Interviewer: What is the target, and where does the binder sit?

Designer: It is the glucose-specific phosphotransferase enzyme IIA component from Eubacteriales. A 68-residue helical minibinder covers a patch of its strands and the surrounding loops and short helices. All structures and binding effects here are computed, not measured.

Interviewer: The target sequence is: MLLAPVGSTPADFSVSINGFVQNISLEVPMGLFTRKKKKFEILAPLTGKAVPVSETPDSVFSGKVLGDGVTILPENGEVVAPVAGKVVNIAHSYHALCIEGDDGAEVLIHLGINTVELKGKGFCCHIKQGDHVQAGQKLMNMDLEFIKEQGYSTASPCIVTNLTDLKNLSLQTGDAKAGETVVVQYEK

The starting binder is: SRRRVLDIMAALAERALRRGADPRKYRRAKEIIRRLRQTPPPLSNEEIVDILVTIFPEIFAGLPEAVR

Modelled complex:
Amino acid sequence: MLLAPVGSTPADFSVSINGFVQNISLEVPMGLFTRKKKKFEILAPLTGKAVPVSETPDSVFSGKVLGDGVTILPENGEVVAPVAGKVVNIAHSYHALCIEGDDGAEVLIHLGINTVELKGKGFCCHIKQGDHVQAGQKLMNMDLEFIKEQGYSTASPCIVTNLTDLKNLSLQTGDAKAGETVVVQYEK
Amino acid sequence: SRRRVLDIMAALAERALRRGADPRKYRRAKEIIRRLRQTPPPLSNEEIVDILVTIFPEIFAGLPEAVR
Repeated sequence: MLLAPVGSTPADFSVSINGFVQNISLEVPMGLFTRKKKKFEILAPLTGKAVPVSETPDSVFSGKVLGDGVTILPENGEVVAPVAGKVVNIAHSYHALCIEGDDGAEVLIHLGINTVELKGKGFCCHIKQGDHVQAGQKLMNMDLEFIKEQGYSTASPCIVTNLTDLKNLSLQTGDAKAGETVVVQYEK
Repeated sequence: SRRRVLDIMAALAERALRRGADPRKYRRAKEIIRRLRQTPPPLSNEEIVDILVTIFPEIFAGLPEAVR
């Protein structure tokens, strides 16, 4: 009795039963030999309303110059990791950071617009450059009321900066909860 | 000015490439700078520099204080 090896396309083989050879054609469902493309997820880094990054009130972000993703209109200032990965850089003013995700996405979280000008005021950082973080891990806190009082938008882009490394990026918009709601899916 | 800042950032990226930085990261940074020349404010020059440093620390290491 000859069986096709695991991972082979459908093959004909012969079976011997009591000295008689019988030809058996097995049609192996292709699903058993092809794997579904794994989808990877990016979680909301903030609780609030997720909109496409194209709706960000700034032409660099909305033009996708830096990449694609969502912008969170936050209702809560707690910032969590959208992916498990390495914190490769934290802006000196604590208003932005980049995570190199374990699954391949490089994610920029930018807290507010032009908030570099606050010089770190309104931000409290709980992590260090070089740290490995888990998805949903607390990264920092942004003081939404202070930022608004200073005249800055709190709209916060969460974008994939290495689109050319990835495939089939899709956005999930609407109400989002930090560390729970999927806002971006992609394939490698 | 925006143009002068971006010219400095482009020169720093070229220097990083000559010093062995990842060519794929260089090409991504170069394309972003090209598009930024075509994108008017409101992002400030300080924010643009800080974003580029945040995304591409390997390319923009040792950035002069005068640019920041």

Binder loop residue L43 touches target D58, V60 and F61, while R68 has no lasting contact. How would you describe the impact of L43Y with R68P?

Designer: Negative, the prediction says. Tyrosine hydrogen-bonds to target D58 but leaves F61, and the loop's backbone bonds to target N114 disappear. The ring may displace the loop, though neither change is isolated.

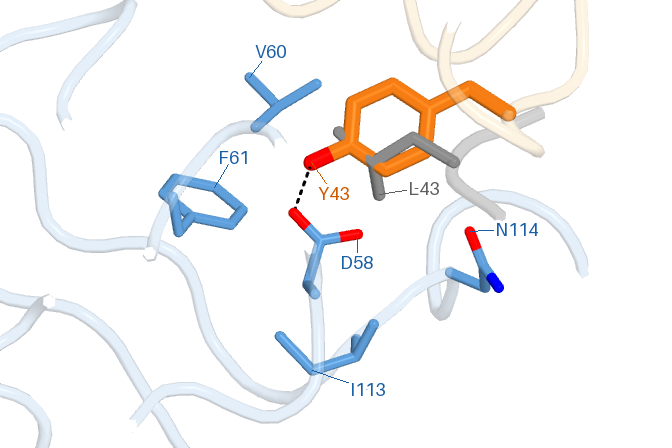
Binder change L43Y, old side chain gray and new orange, with target D58, V60, F61 and N114 in blue. Only one of the repeated predictions is pictured each time, with dashes for its possible hydrogen bonds; the discussion ignores those that don't recur across predictions.

Interviewer: In the binder's third helix, I51 rests against target L66 and H110. Suppose I51N were present. Would binding be poorer?

Designer: Yes, predicted to be far poorer. Asparagine still meets L66 and hydrogen-bonds to H110, but binder E47 loses its bonds to target H95 and T115. Burying a polar amide here is probably costly.

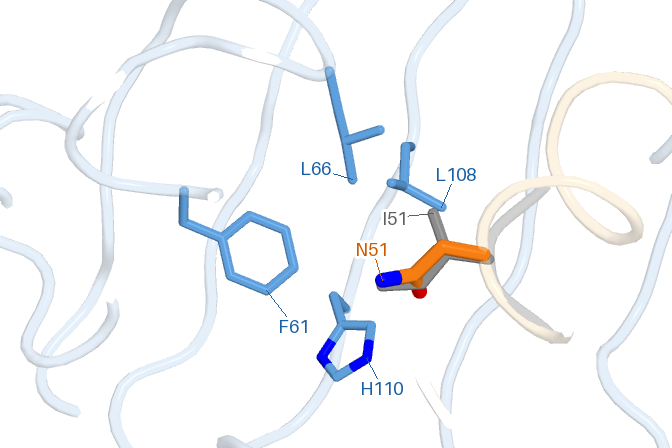
I51N beside target F61, L66, L108 and H110.

Interviewer: Its neighbour D50 hydrogen-bonds to target H95 and touches V116. Does D50M with I51K impair binding?

Designer: Yes, predicted binding is severely impaired. No reliable pose emerges, so contacts cannot explain it, though burying lysine's charge is a plausible cause.

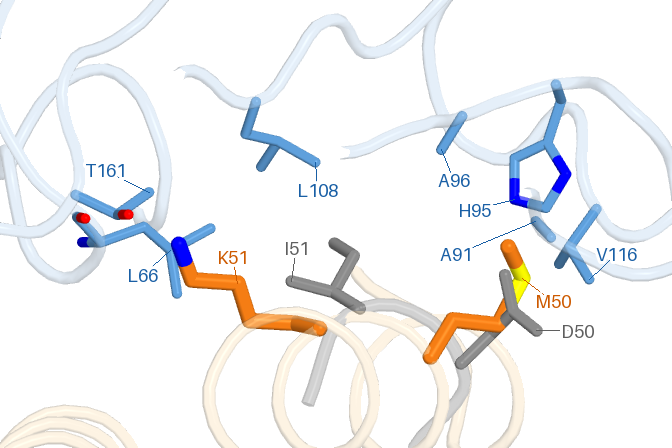
D50M and I51K laid onto the earlier design's pose, near target L66, H95, L108 and V116.

Interviewer: On the same helix, E46 touches target V116 and forms a salt bridge with K119. What is the impact of E46D with D50A?

Designer: Most likely positive, and this variant becomes the incumbent. Both new residues only graze target V116, and A50 also brushes target H95. Those thinner contacts don't explain the gain; perhaps alanine avoids the cost of stripping water from an aspartate.

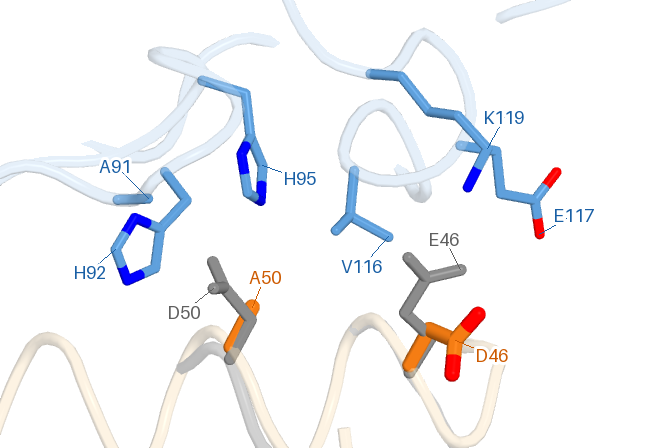
E46D and D50A near target H95, V116, E117 and K119.

Interviewer: Suppose L43Y returned alongside D46W, replacing that lightly touching aspartate. Would the incumbent become a poorer binder?

Designer: Yes, a poorer one in the model. Tryptophan lies against target V116 and K119, but tyrosine again misses F61, and binder T39 and P42 lose packing. Both tyrosine variants suggest leucine fits better, although each carries another change.

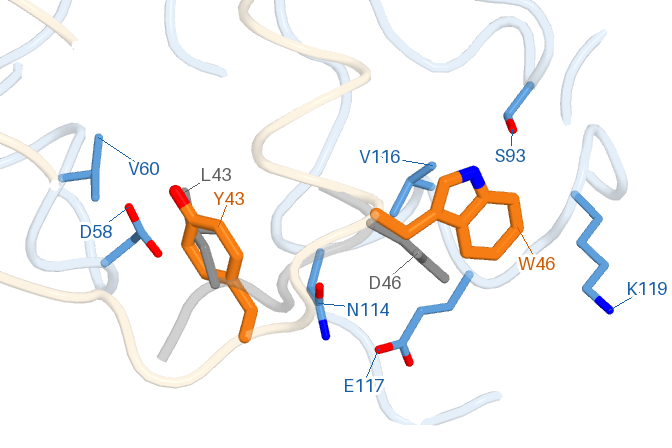
L43Y and D46W with target D58, V60, V116 and K119.

Interviewer: R35, in the binder's second helix, bonds to the backbone of target G63 and K64 and touches V65. Binder loop residue P42 touches target D58 and bonds through its backbone to N114. Does R35W with P42Y impair binding?

Designer: No, predicted binding is about the same, so the incumbent stays. Tryptophan covers target S59, V60 and V65, and tyrosine reaches I113. Binder L36 and T39 lose contacts, so gains and losses may cancel.

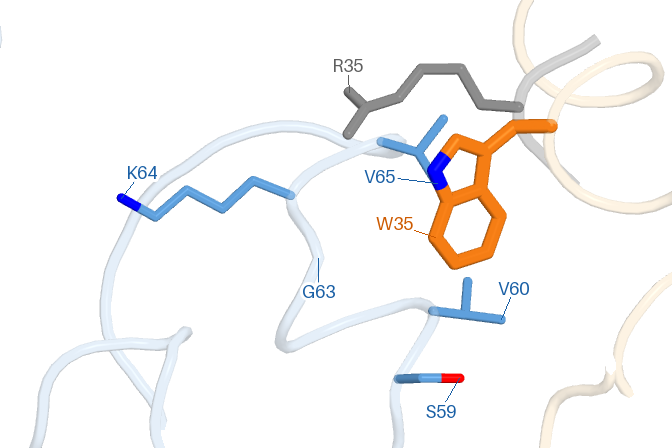
R35W beside target S59, V60, G63, K64 and V65.

Interviewer: Also in the second helix, R24 forms a salt bridge with target D165. How would you describe R24E with D46P?

Designer: Negligible in effect, most likely, and neither is kept. Glutamate puts like charge near D165, while proline skims target V116 and E117. That bridge appears dispensable, perhaps because water screens it.

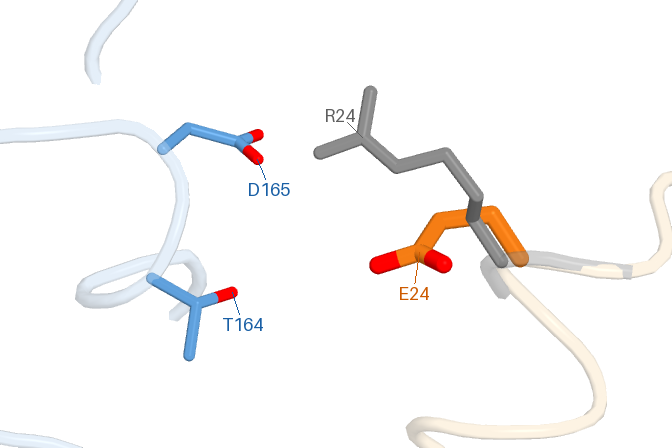
R24E near target T164 and D165.

Interviewer: Suppose R35F replaced the backbone-binding arginine, and A50Y the alanine grazing target H95 and V116. Would binding be poorer?

Designer: Yes, much poorer by prediction. Phenylalanine meets target V60 and V65, which binder L36 lets go, and tyrosine presses against target A91, H92, H95 and V116. Since an earlier variant tolerates a ring at 35, I suspect crowding at 50.

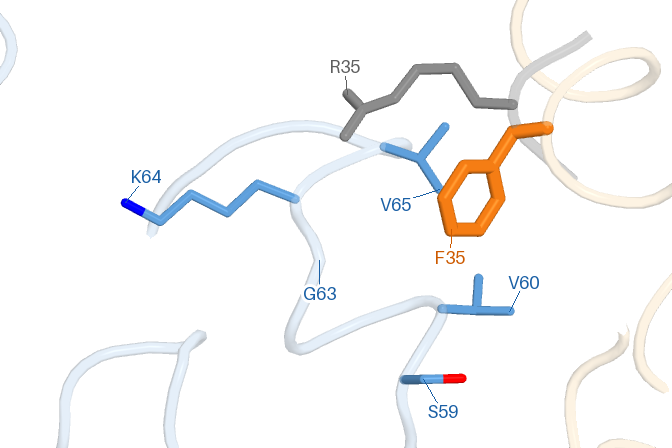
R35F with target S59, V60 and V65.

Interviewer: In the third helix, binder I55 lies against target L108 and T161. Does I55Q impair binding?

Designer: Yes, computed binding falls sharply. Glutamine keeps T161 but loses L108, and binder R28 drops a hydrogen bond to T161. An amide probably suits this greasy surface poorly.

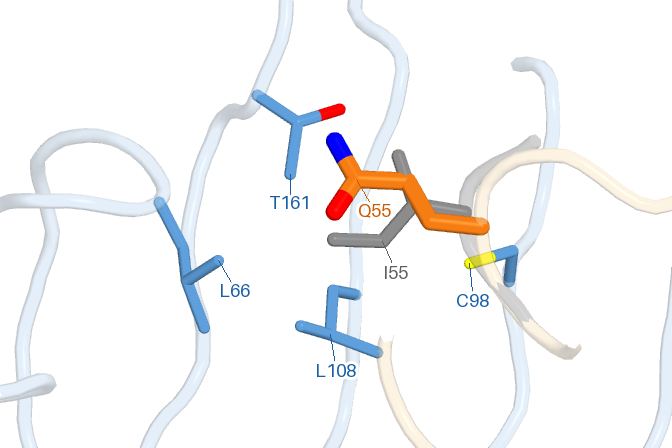
I55Q among target L66, C98, L108 and T161.

Interviewer: What is the impact of I55M at that spot, together with R35G, which removes the arginine side chain?

Designer: Predicted to be negligible, leaving the incumbent in place. Methionine touches target L66, L108 and T161, while glycine hardly reaches V65. Staying hydrophobic at 55 seems sufficient, and the arginine's bonds look optional, unless the changes offset each other.

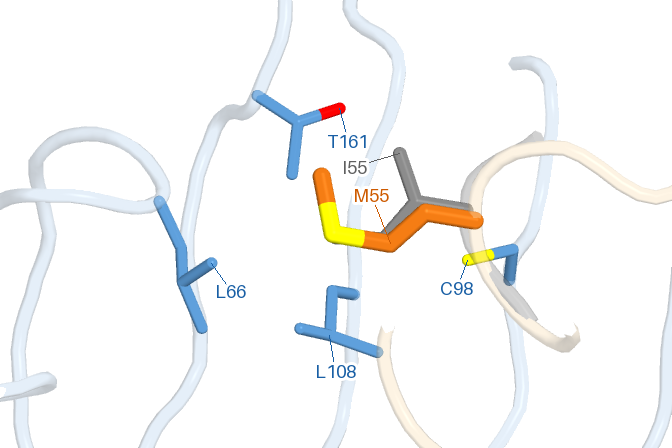
I55M among target L66, C98, L108 and T161.

Interviewer: In the second helix, binder I32 leans on target L66. Suppose I32Y were present. Would this be a poorer binder?

Designer: Yes, it is expected to be poorer. Tyrosine keeps that contact and bonds to the backbone of target L66 and T161. However, binder R28 loses a bond to T161, and R35 shifts from target G63 and K64 to V65. The ring seems to jostle its neighbours.

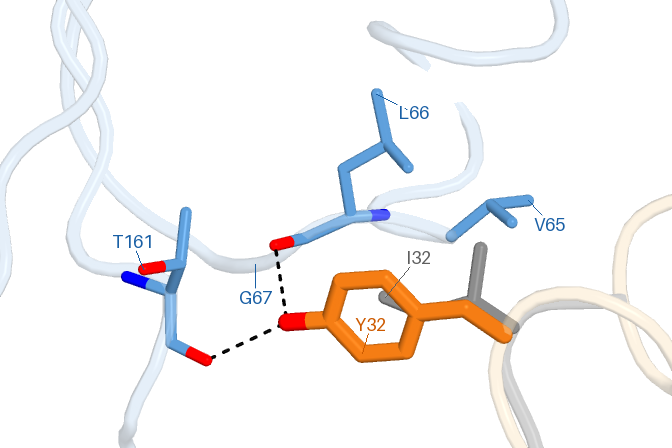
I32Y beside target V65, L66, G67 and T161.

Interviewer: The incumbent's I51 touches target F61, L66 and H110, and its P57, in the fourth helix, touches target N89. Does I51V with P57E impair binding?

Designer: Yes, heavily, according to the prediction. The pose is too uncertain to read contacts from. Valine may underfill the hydrophobic patch, but the glutamate could also be responsible.

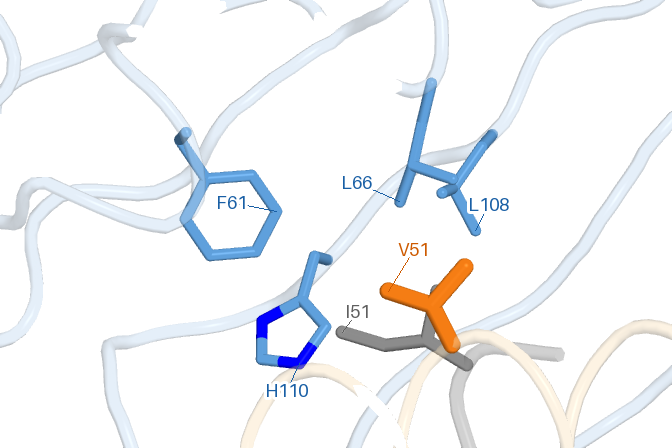
I51V with target F61, L66, L108 and H110.

Interviewer: How would you describe the impact of P42T alone, replacing the loop proline that rests on target D58?

Designer: Positive, most likely, and it joins the incumbent. Threonine keeps the backbone bond to target N114 and hydrogen-bonds to D58 and S59. Unlike proline, it can donate hydrogen bonds, which plausibly outweighs binder V53 losing its bond to target N89.

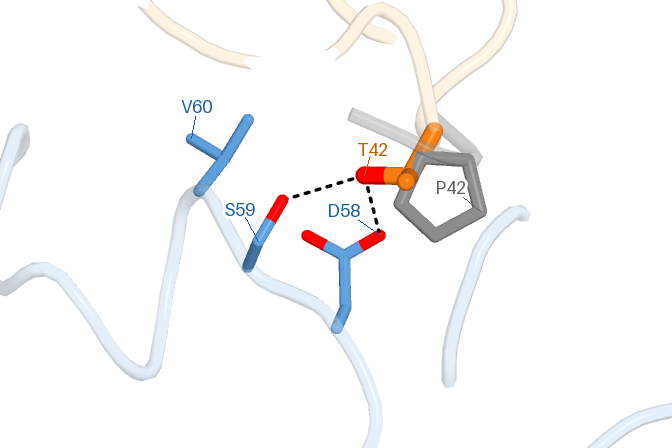
P42T beside target D58, S59 and V60.

Interviewer: Neither M9 in the binder's first helix nor P41 in its loop holds a steady target contact. With M9A and P41S, would binding be poorer?

Designer: No, predicted to be better, and both carry forward. Serine hydrogen-bonds to target D58. The backbones of binder P40 and T42 gain bonds to target S59 and D58 respectively, though T42 gives up S59. A more flexible loop may settle closer, but M9A could contribute too.

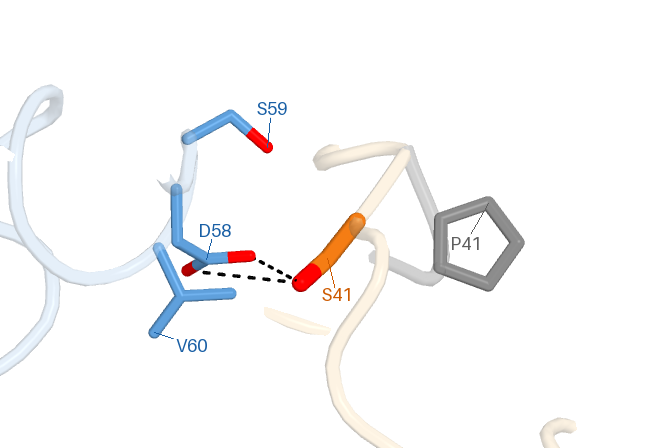
P41S beside target D58, S59 and V60.

Interviewer: Binder T54, in the third helix, sits on target A96, L97, C98 and L108, while L43 still meets target D58, V60 and F61. Does L43E with T54D impair binding?

Designer: Yes, modelled binding is greatly impaired. Glutamate loses F61 and brings negative charge beside D58. Aspartate bonds to target N89 and A91 but lies against nonpolar A96 and L108. Either charge could be the problem.

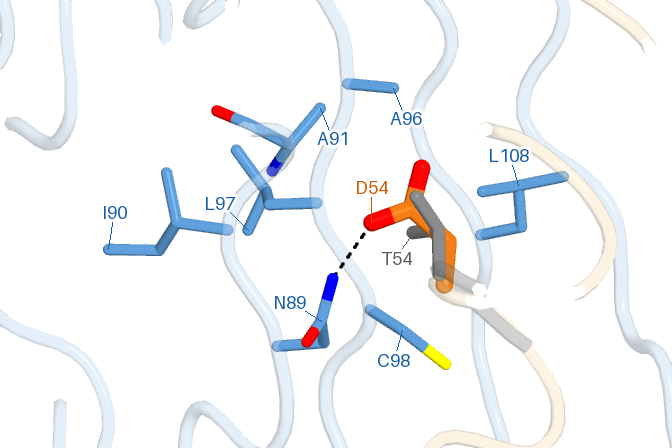
T54D among target N89, A91, A96 and L108.

Interviewer: What is the impact of T54L on that same patch, with I32F replacing the isoleucine against target L66?

Designer: Negative, by prediction. Phenylalanine keeps L66, and leucine extends to target N89, I90 and A91, yet binder R28 and R35 lose hydrogen bonds. Those losses echo I32Y, so a ring at 32 may be to blame; leucine's own effect is unresolved.

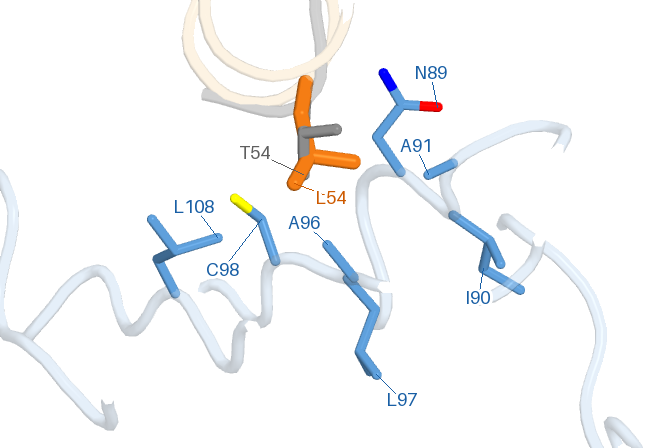
T54L among target N89, I90, A91, A96 and L108.

Interviewer: Which design ranks best overall?

Designer: The one carrying M9A, P41S, P42T, E46D and D50A. It is predicted to bind far better than the start, with a confidently modelled interface.

Its sequence is: SRRRVLDIAAALAERALRRGADPRKYRRAKEIIRRLRQTPSTLSNDEIVAILVTIFPEIFAGLPEAVR

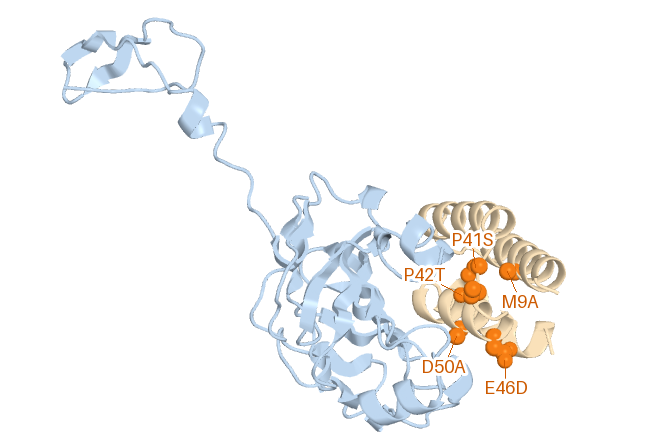
The whole final complex, target pale blue and binder pale orange, with side chains that differ from the start as orange spheres.

Interviewer: So what does this target want from a binder?

Designer: The predictions favor an aliphatic centre: binder I32, L36, L43, I51 and I55 over target V60, F61, V65, L66 and L108, with methionine apparently acceptable at 55 and uncharged T54 alongside. Binder E47 bonds to target H95, H110 and the backbone from N114 to V116, and binder R28 pairs with target E106, though neither binder residue is varied.

At the edge, they favor small hydrogen-bond donors at binder 42, and probably 41, facing target D58 and S59. Alanine at 50 does well paired with aspartate at 46, while 24 and 35 look tolerant. They disfavor polar side chains at 51 and 55 and rings at 32. Paired changes also caution against tyrosine at 43, bulk at 50, and negative charge at 43 or 54.